User: The target is ABC-three component system middle component 7, from Bacillota.

Target sequence: MKLPNKVTPFKESIIAKFVPVLDKLRSESLSPSELYKAVKTKVNGISEFMEILVCLFLLEKIELAEHEEVIQYVKDDKE

Starting minibinder: KSRKKKLKNFLKLNDDDDDLDDEDEREEAIEDIALSTKRMTKLLKILKKIVKDADDDDESRKKKLLKAIKKVKTFLLRIIALFLRFIAKKKKQ

Backbone model:
């Protein structure tokens, strides 16, 4: 079995950057621009930030609230 | 009033406020968004083709994956629209 080998350390991987984004959204729902400002120092530009959002959406951990135009944390309630 | 406005602008330069006010930052953000959109759209197209062309023994799972890809594309487009509206709103002000 080959261990997951990254070209970069875990701290530099995109997966490690999920945590600060989710932590912020756990405490409050923010618009995309406000969320970016809150985690700007933890991500490499808007490009990476958008990739993180897509990944978190795929994982069903975030969603975009239509009326308020904010990203909100999805509690894992059964459908 | 004019003097107070000049002082506020001077303080803003010293404070290095990190809003998207700078024209260079705004243009860079737009370019970043366009690049990211192109990369993500291309990736989603590739994934869609792989799922459609796969010799998959589970048609229900195949349908589910295609639906998930469409949901991700819709989500991405909505996020892009919100970023572009924010940037455009700042320019008007």
């Amino acid at each position: 079995m080959k261990l997951p080998n990254k070209v970069t350390p875990f701290k530099e991987s995109i997966i490690a950057k999920f945590v600060p984004v989710l932590d912020k959204l756990r405490s409050e729902s923010l618009s995309p621009s406000e969320l970016y400002k809150a985690v700007k120092t933890k991500v490499n530009g808007i490009s990476e930030f958008m990739e993180i959002l897509v990944c978190l959406f795929l994982l069903e951990k975030i969603e975009l609230a239509e009326h308020e135009e904010v990203i909100q944390y999805v509690k894992d309630d059964k459908e | 009033k004019s003097r107070k406005k000049k002082l506020k602008n001077f303080l803003k330069l010293n404070d290095d406020d990190d809003d998207l006010d700078d024209e260079d930052e705004r243009e860079e953000a737009i370019e970043d968004i366009a690049l990211s959109t192109k990369r993500m759209t291309k990736l989603l197209k590739i994934l869609k083709k792989i799922v459609k062309d796969a010799d998959d023994d589970d048609e229900s799972r195949k349908k589910k994956l295609l639906k998930a890809i469409k949901k991700v594309k819709t989500f991405l487009l909505r996020i892009i629209a919100l970023f572009l509206r924010f940037i455009a709103k700042k320019k008007k002000q």

Advisor: Every structure and effect described here comes from computational prediction, not from measurement.

User: Is binding enhanced by changing the binder with M40F, V72I and L82M?

Advisor: No, it is predicted to be diminished. These swaps keep the binder's second and third helices hydrophobic, but neither the start nor the mutant is placed reliably on the target, so contacts cannot explain the drop. The start remains the current lead.

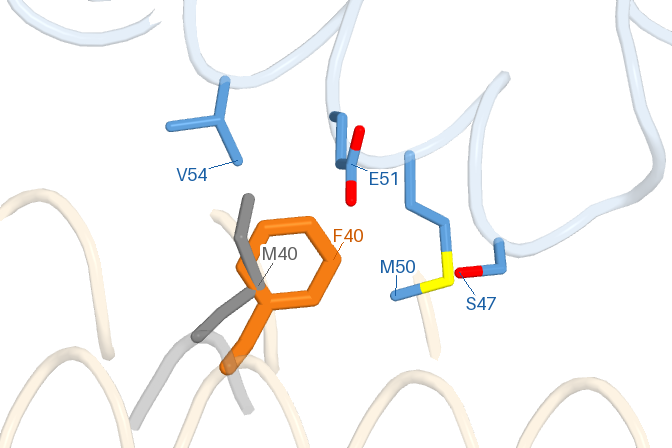
M40F near target S47, M50, E51 and V54, with the old side chain gray, the new one orange and target residues blue. Throughout, dashed lines are the polar contacts of just the one model drawn; the text goes by what most predictions agree on, which may be fewer bonds.

User: Characterise the binding outcome of D18E, R78K, I79M and F86L.

Advisor: Impaired binding is predicted. Binder position 18 lies in a loop and the rest in the third helix. Charges are preserved, and the binding mode stays uncertain.

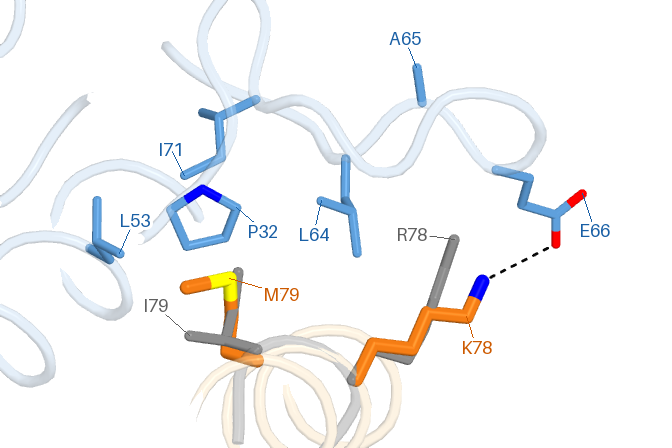
I79M and R78K with target P32, L53, L64 and I71.

User: Predict the outcome of V72A on complex formation.

Advisor: It is predicted to leave complex formation about the same. The smaller side chain, in the binder's third helix, does settle against target F57 and L58, whereas valine has no dependable placement. That brings no clear gain, so the start is kept.

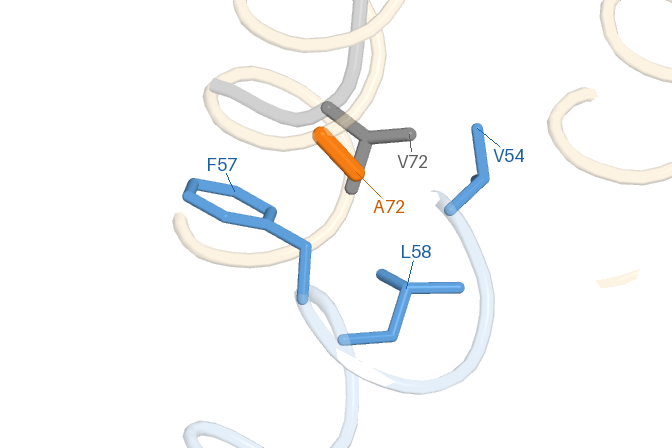
V72A with target V54, F57 and L58.

User: Suppose K71R were introduced. What would happen to binding?

Advisor: Probably little change at all. The binder's third helix keeps its positive charge here, and the docking remains unresolved.

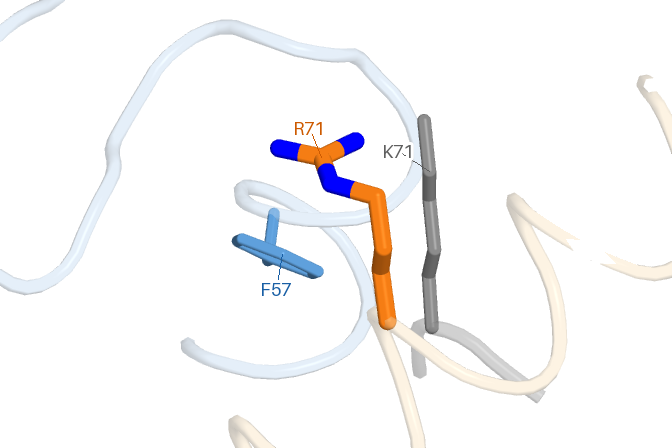
K71R with target F57.

User: Would an L43I mutant beat the current lead at binding?

Advisor: Probably not; they are predicted to be even. This only moves a side-chain branch in the binder's second helix, and no trustworthy arrangement emerges.

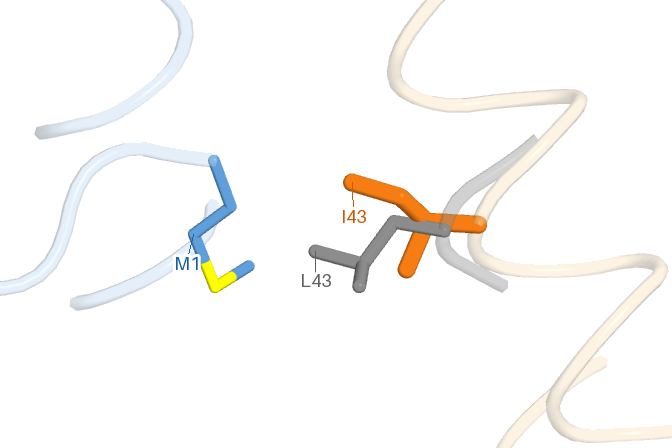
L43I with target M1.

User: Is binding enhanced by A29Y, S36W, M40W and F83V?

Advisor: No, the prediction is diminished binding. The binder gains aromatic bulk along its second helix and loses a ring from its third. With no settled complex, the cause is unclear.

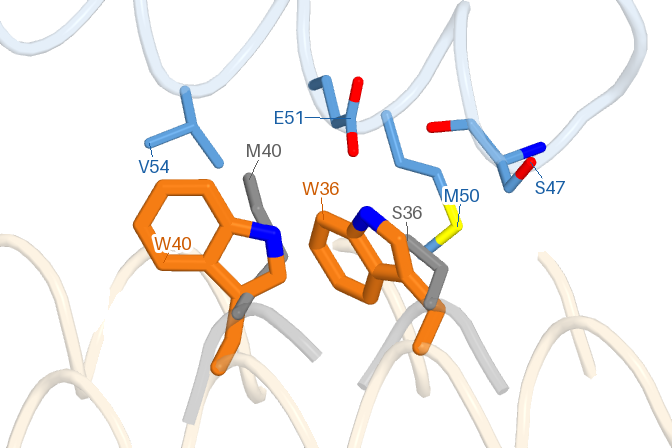
S36W and M40W with target S47, M50, E51 and V54.

User: How would you characterise F83H?

Advisor: Impaired binding, by prediction. A more polar ring replaces phenylalanine in the binder's third helix. That may mean the position prefers a hydrophobic residue, though there are no reliable contacts to check.

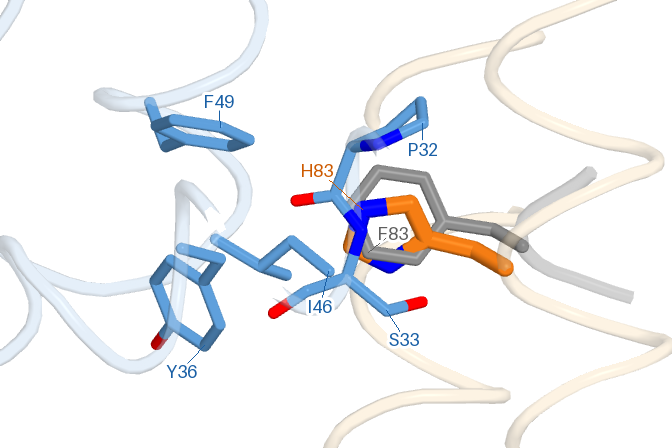
F83H with target P32, Y36, I46 and F49.

User: Predict how D32I, I79V and F86L affect complex formation.

Advisor: It is predicted to be disfavoured. The binder's second helix loses a carboxylate and its third has hydrophobic side chains trimmed, but the undefined interface offers no explanation.

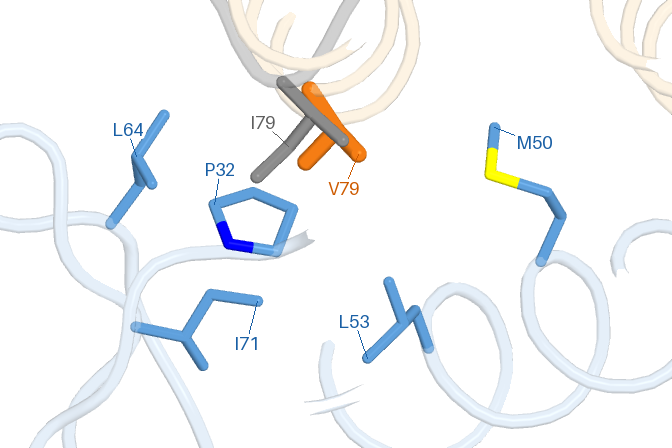
I79V with target P32, M50, L53, L64 and I71.

User: Suppose the binder carried S36N, M40V, F75T and F83E. What then?

Advisor: Binding would probably weaken. Polar or charged groups replace aromatic rings on the third helix, alongside milder swaps on the second. Lost hydrophobic surface could matter, but the mutant's placement is uncertain.

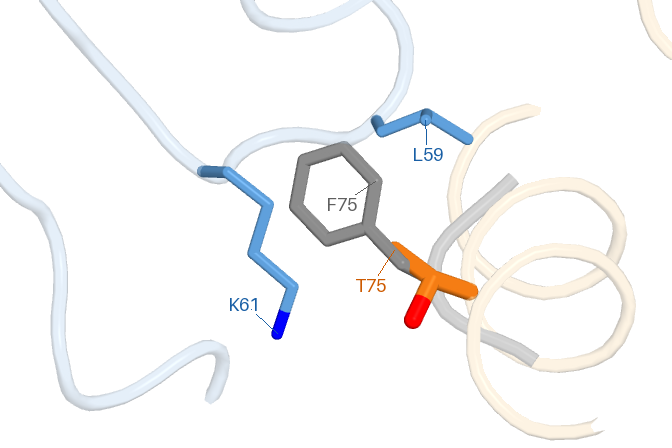
F75T near target L59 and K61, with the old binder laid onto the new pose.

User: Would a mutant with F75N, R78M and R85L beat the current lead?

Advisor: Probably not; it is predicted to fall short. The binder's third helix gives up a ring and positive charge, again without a credible docking to interpret.

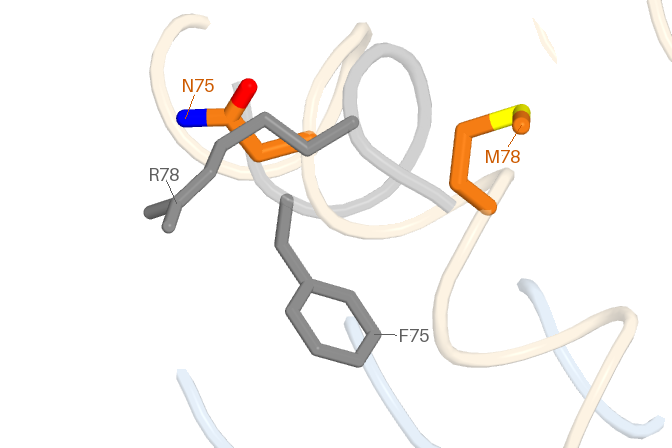
F75N and R78M, with the old binder laid onto the new pose and no target residue close enough to draw.

User: Do K71R, F75E and F86G enhance binding?

Advisor: No, modelled binding is diminished. K71R is neutral alone, so suspicion falls on the other changes, which strip rings from the binder's third helix and add helix-destabilising glycine. No firm contacts confirm this, and the start is still the current lead.

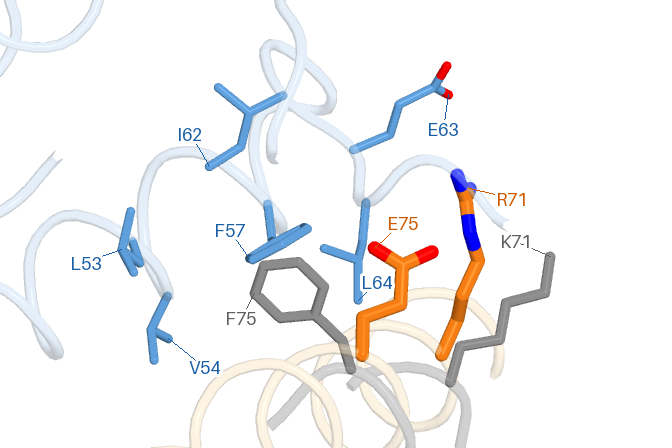
F75E and K71R with target L53, V54, F57, I62 and L64.

User: Characterise the outcome of D32E, K71R, F83L and F86W.

Advisor: Greatly improved binding is predicted, and this mutant becomes the current lead. A defined interface now appears. On the binder's second helix, E32 touches target I46 and hydrogen bonds to the backbone of target I46 and S47. On its third, R71 lies against target F57, L83 nestles among target P32, I46, F49 and M50, and W86 covers target S33, Y36 and K37.

Glutamate's extra reach, leucine's fit in a hydrophobic hollow and tryptophan's broad face are all plausible contributors. None can be singled out, although K71R is insufficient by itself.

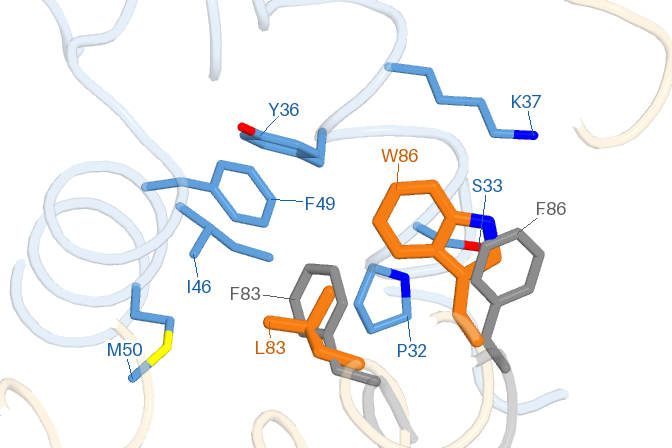
F83L and F86W with target P32, S33, Y36, K37, I46, F49 and M50.

User: Predict the effect of A29L on complex formation.

Advisor: It is predicted to be favoured, so A29L joins the current lead. In the binder's second helix, alanine only grazes target I46, while leucine rests firmly on it. Binder E32 also gains contact with target G45 and S47, including another hydrogen bond to S47. The longer hydrophobic side chain seems to seat this part of the helix better.

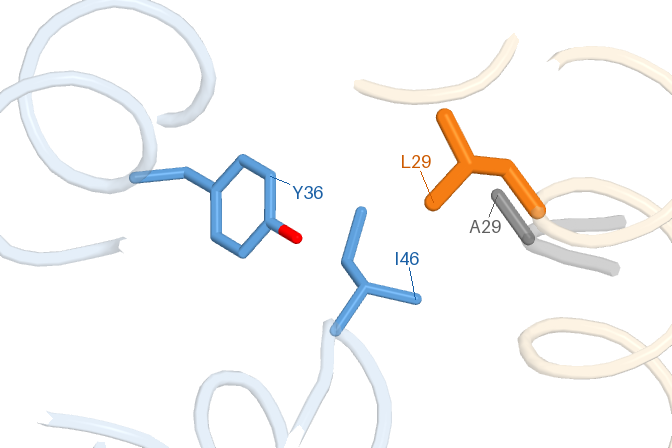
A29L with target Y36 and I46.

User: Suppose M40L, A68L and V72A were introduced. What would happen?

Advisor: Binding would likely improve, and all are carried into the current lead. Binder L40 keeps methionine's contacts with target M50 and E51 and adds V54. On the binder's third helix, L68 reaches target L58 and E60, where alanine has no lasting contact. Binder A72 touches target L58 as well as valine's partner F57, and binder F75 gains target I62.

The inference is a closer fit over the target's hydrophobic helix face. Credit cannot be divided, and V72A alone is neutral in the starting binder.

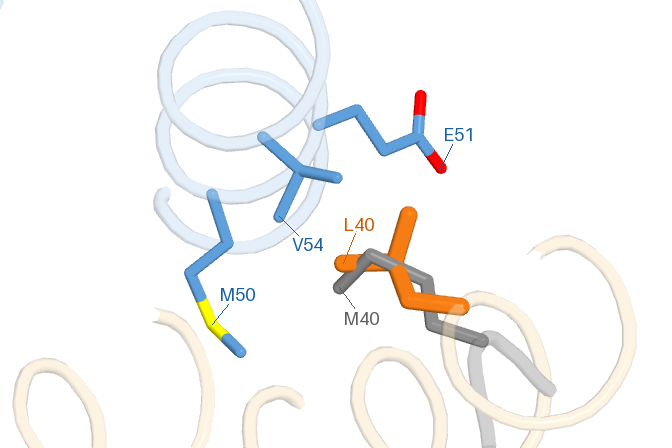
M40L with target M50, E51 and V54.

User: Assuming a mutant with E32D, S36F and L47N were built, would it beat the current lead?

Advisor: Probably not; it is predicted to fall far short, and is set aside. All these changes lie on the binder's second helix. The shorter D32 loses glutamate's hydrogen bonds to target S47 and only skims target I46 and S47. Binder F36 keeps contact with target S47 and M50 and adds E51, but loses serine's bond to the S47 backbone. Binder N47 gives up leucine's faint contact with target L58.

Elsewhere, binder L40 leaves target M50. A new salt bridge from binder E25 to target K40, and contact between binder L83 and target S33, do not compensate. The lost hydrogen bonds are a likely cause, though no change is isolated.

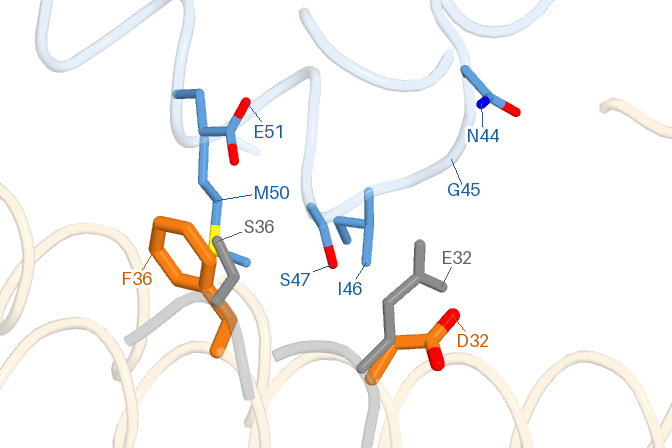
S36F and E32D with target G45, I46, S47, M50 and E51.

User: Is binding enhanced by T37A?

Advisor: No, it is predicted to be essentially unaltered. Either side chain on the binder's second helix merely brushes target M50, so little seems to be at stake. The current lead keeps T37.

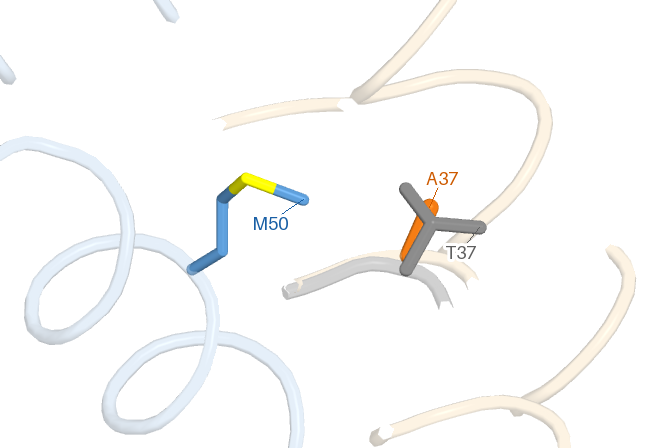
T37A with target M50.

User: Which design is best overall?

Advisor: The one carrying A29L, D32E, M40L, A68L, K71R, V72A, F83L and F86W. It is predicted to bind far better than the start, with a confidently modelled interface.

Final sequence: KSRKKKLKNFLKLNDDDDDLDDEDEREELIEEIALSTKRLTKLLKILKKIVKDADDDDESRKKKLLKLIKRAKTFLLRIIALLLRWIAKKKKQ

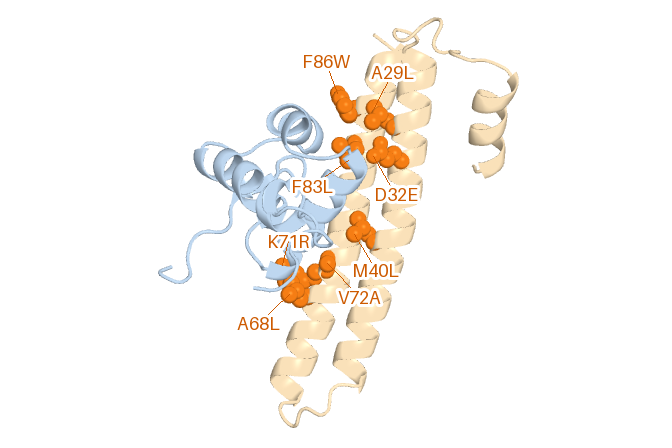
The whole final complex, with the target pale blue, the binder pale orange and side chains that differ from the start as orange spheres.

User: What does this target want from a binder?

Advisor: The predictions favour two helices covering a largely hydrophobic surface. On the second helix, binder L29, I33, L40 and L44 meet target I46, M50, V54 and L58. On the third, leucine at binder 68 and a small alanine at 72 fit by target L58, while binder F75, L76, I79, I80, L82 and L83 cover the patch spanning target P32, M50, L53, V54, F57 and L64. Binder W86 lays a broad ring by target Y36, and binder R71 lies against target F57.

Polar partners are favoured around target S47: a long glutamate at binder 32 and a small serine at 36 both hydrogen bond to it. Binder R39 and R85 form salt bridges with target E51 and E69, respectively. Many of these residues are never varied alone, so their roles rest mainly on modelled contacts.

The predictions argue against shortening binder E32 while putting bulk at 36, against polar residues at 75 or 83, and against shrinking the side chain at 86. Among these, only F83H is examined alone, so the rest are cautions drawn from combined changes.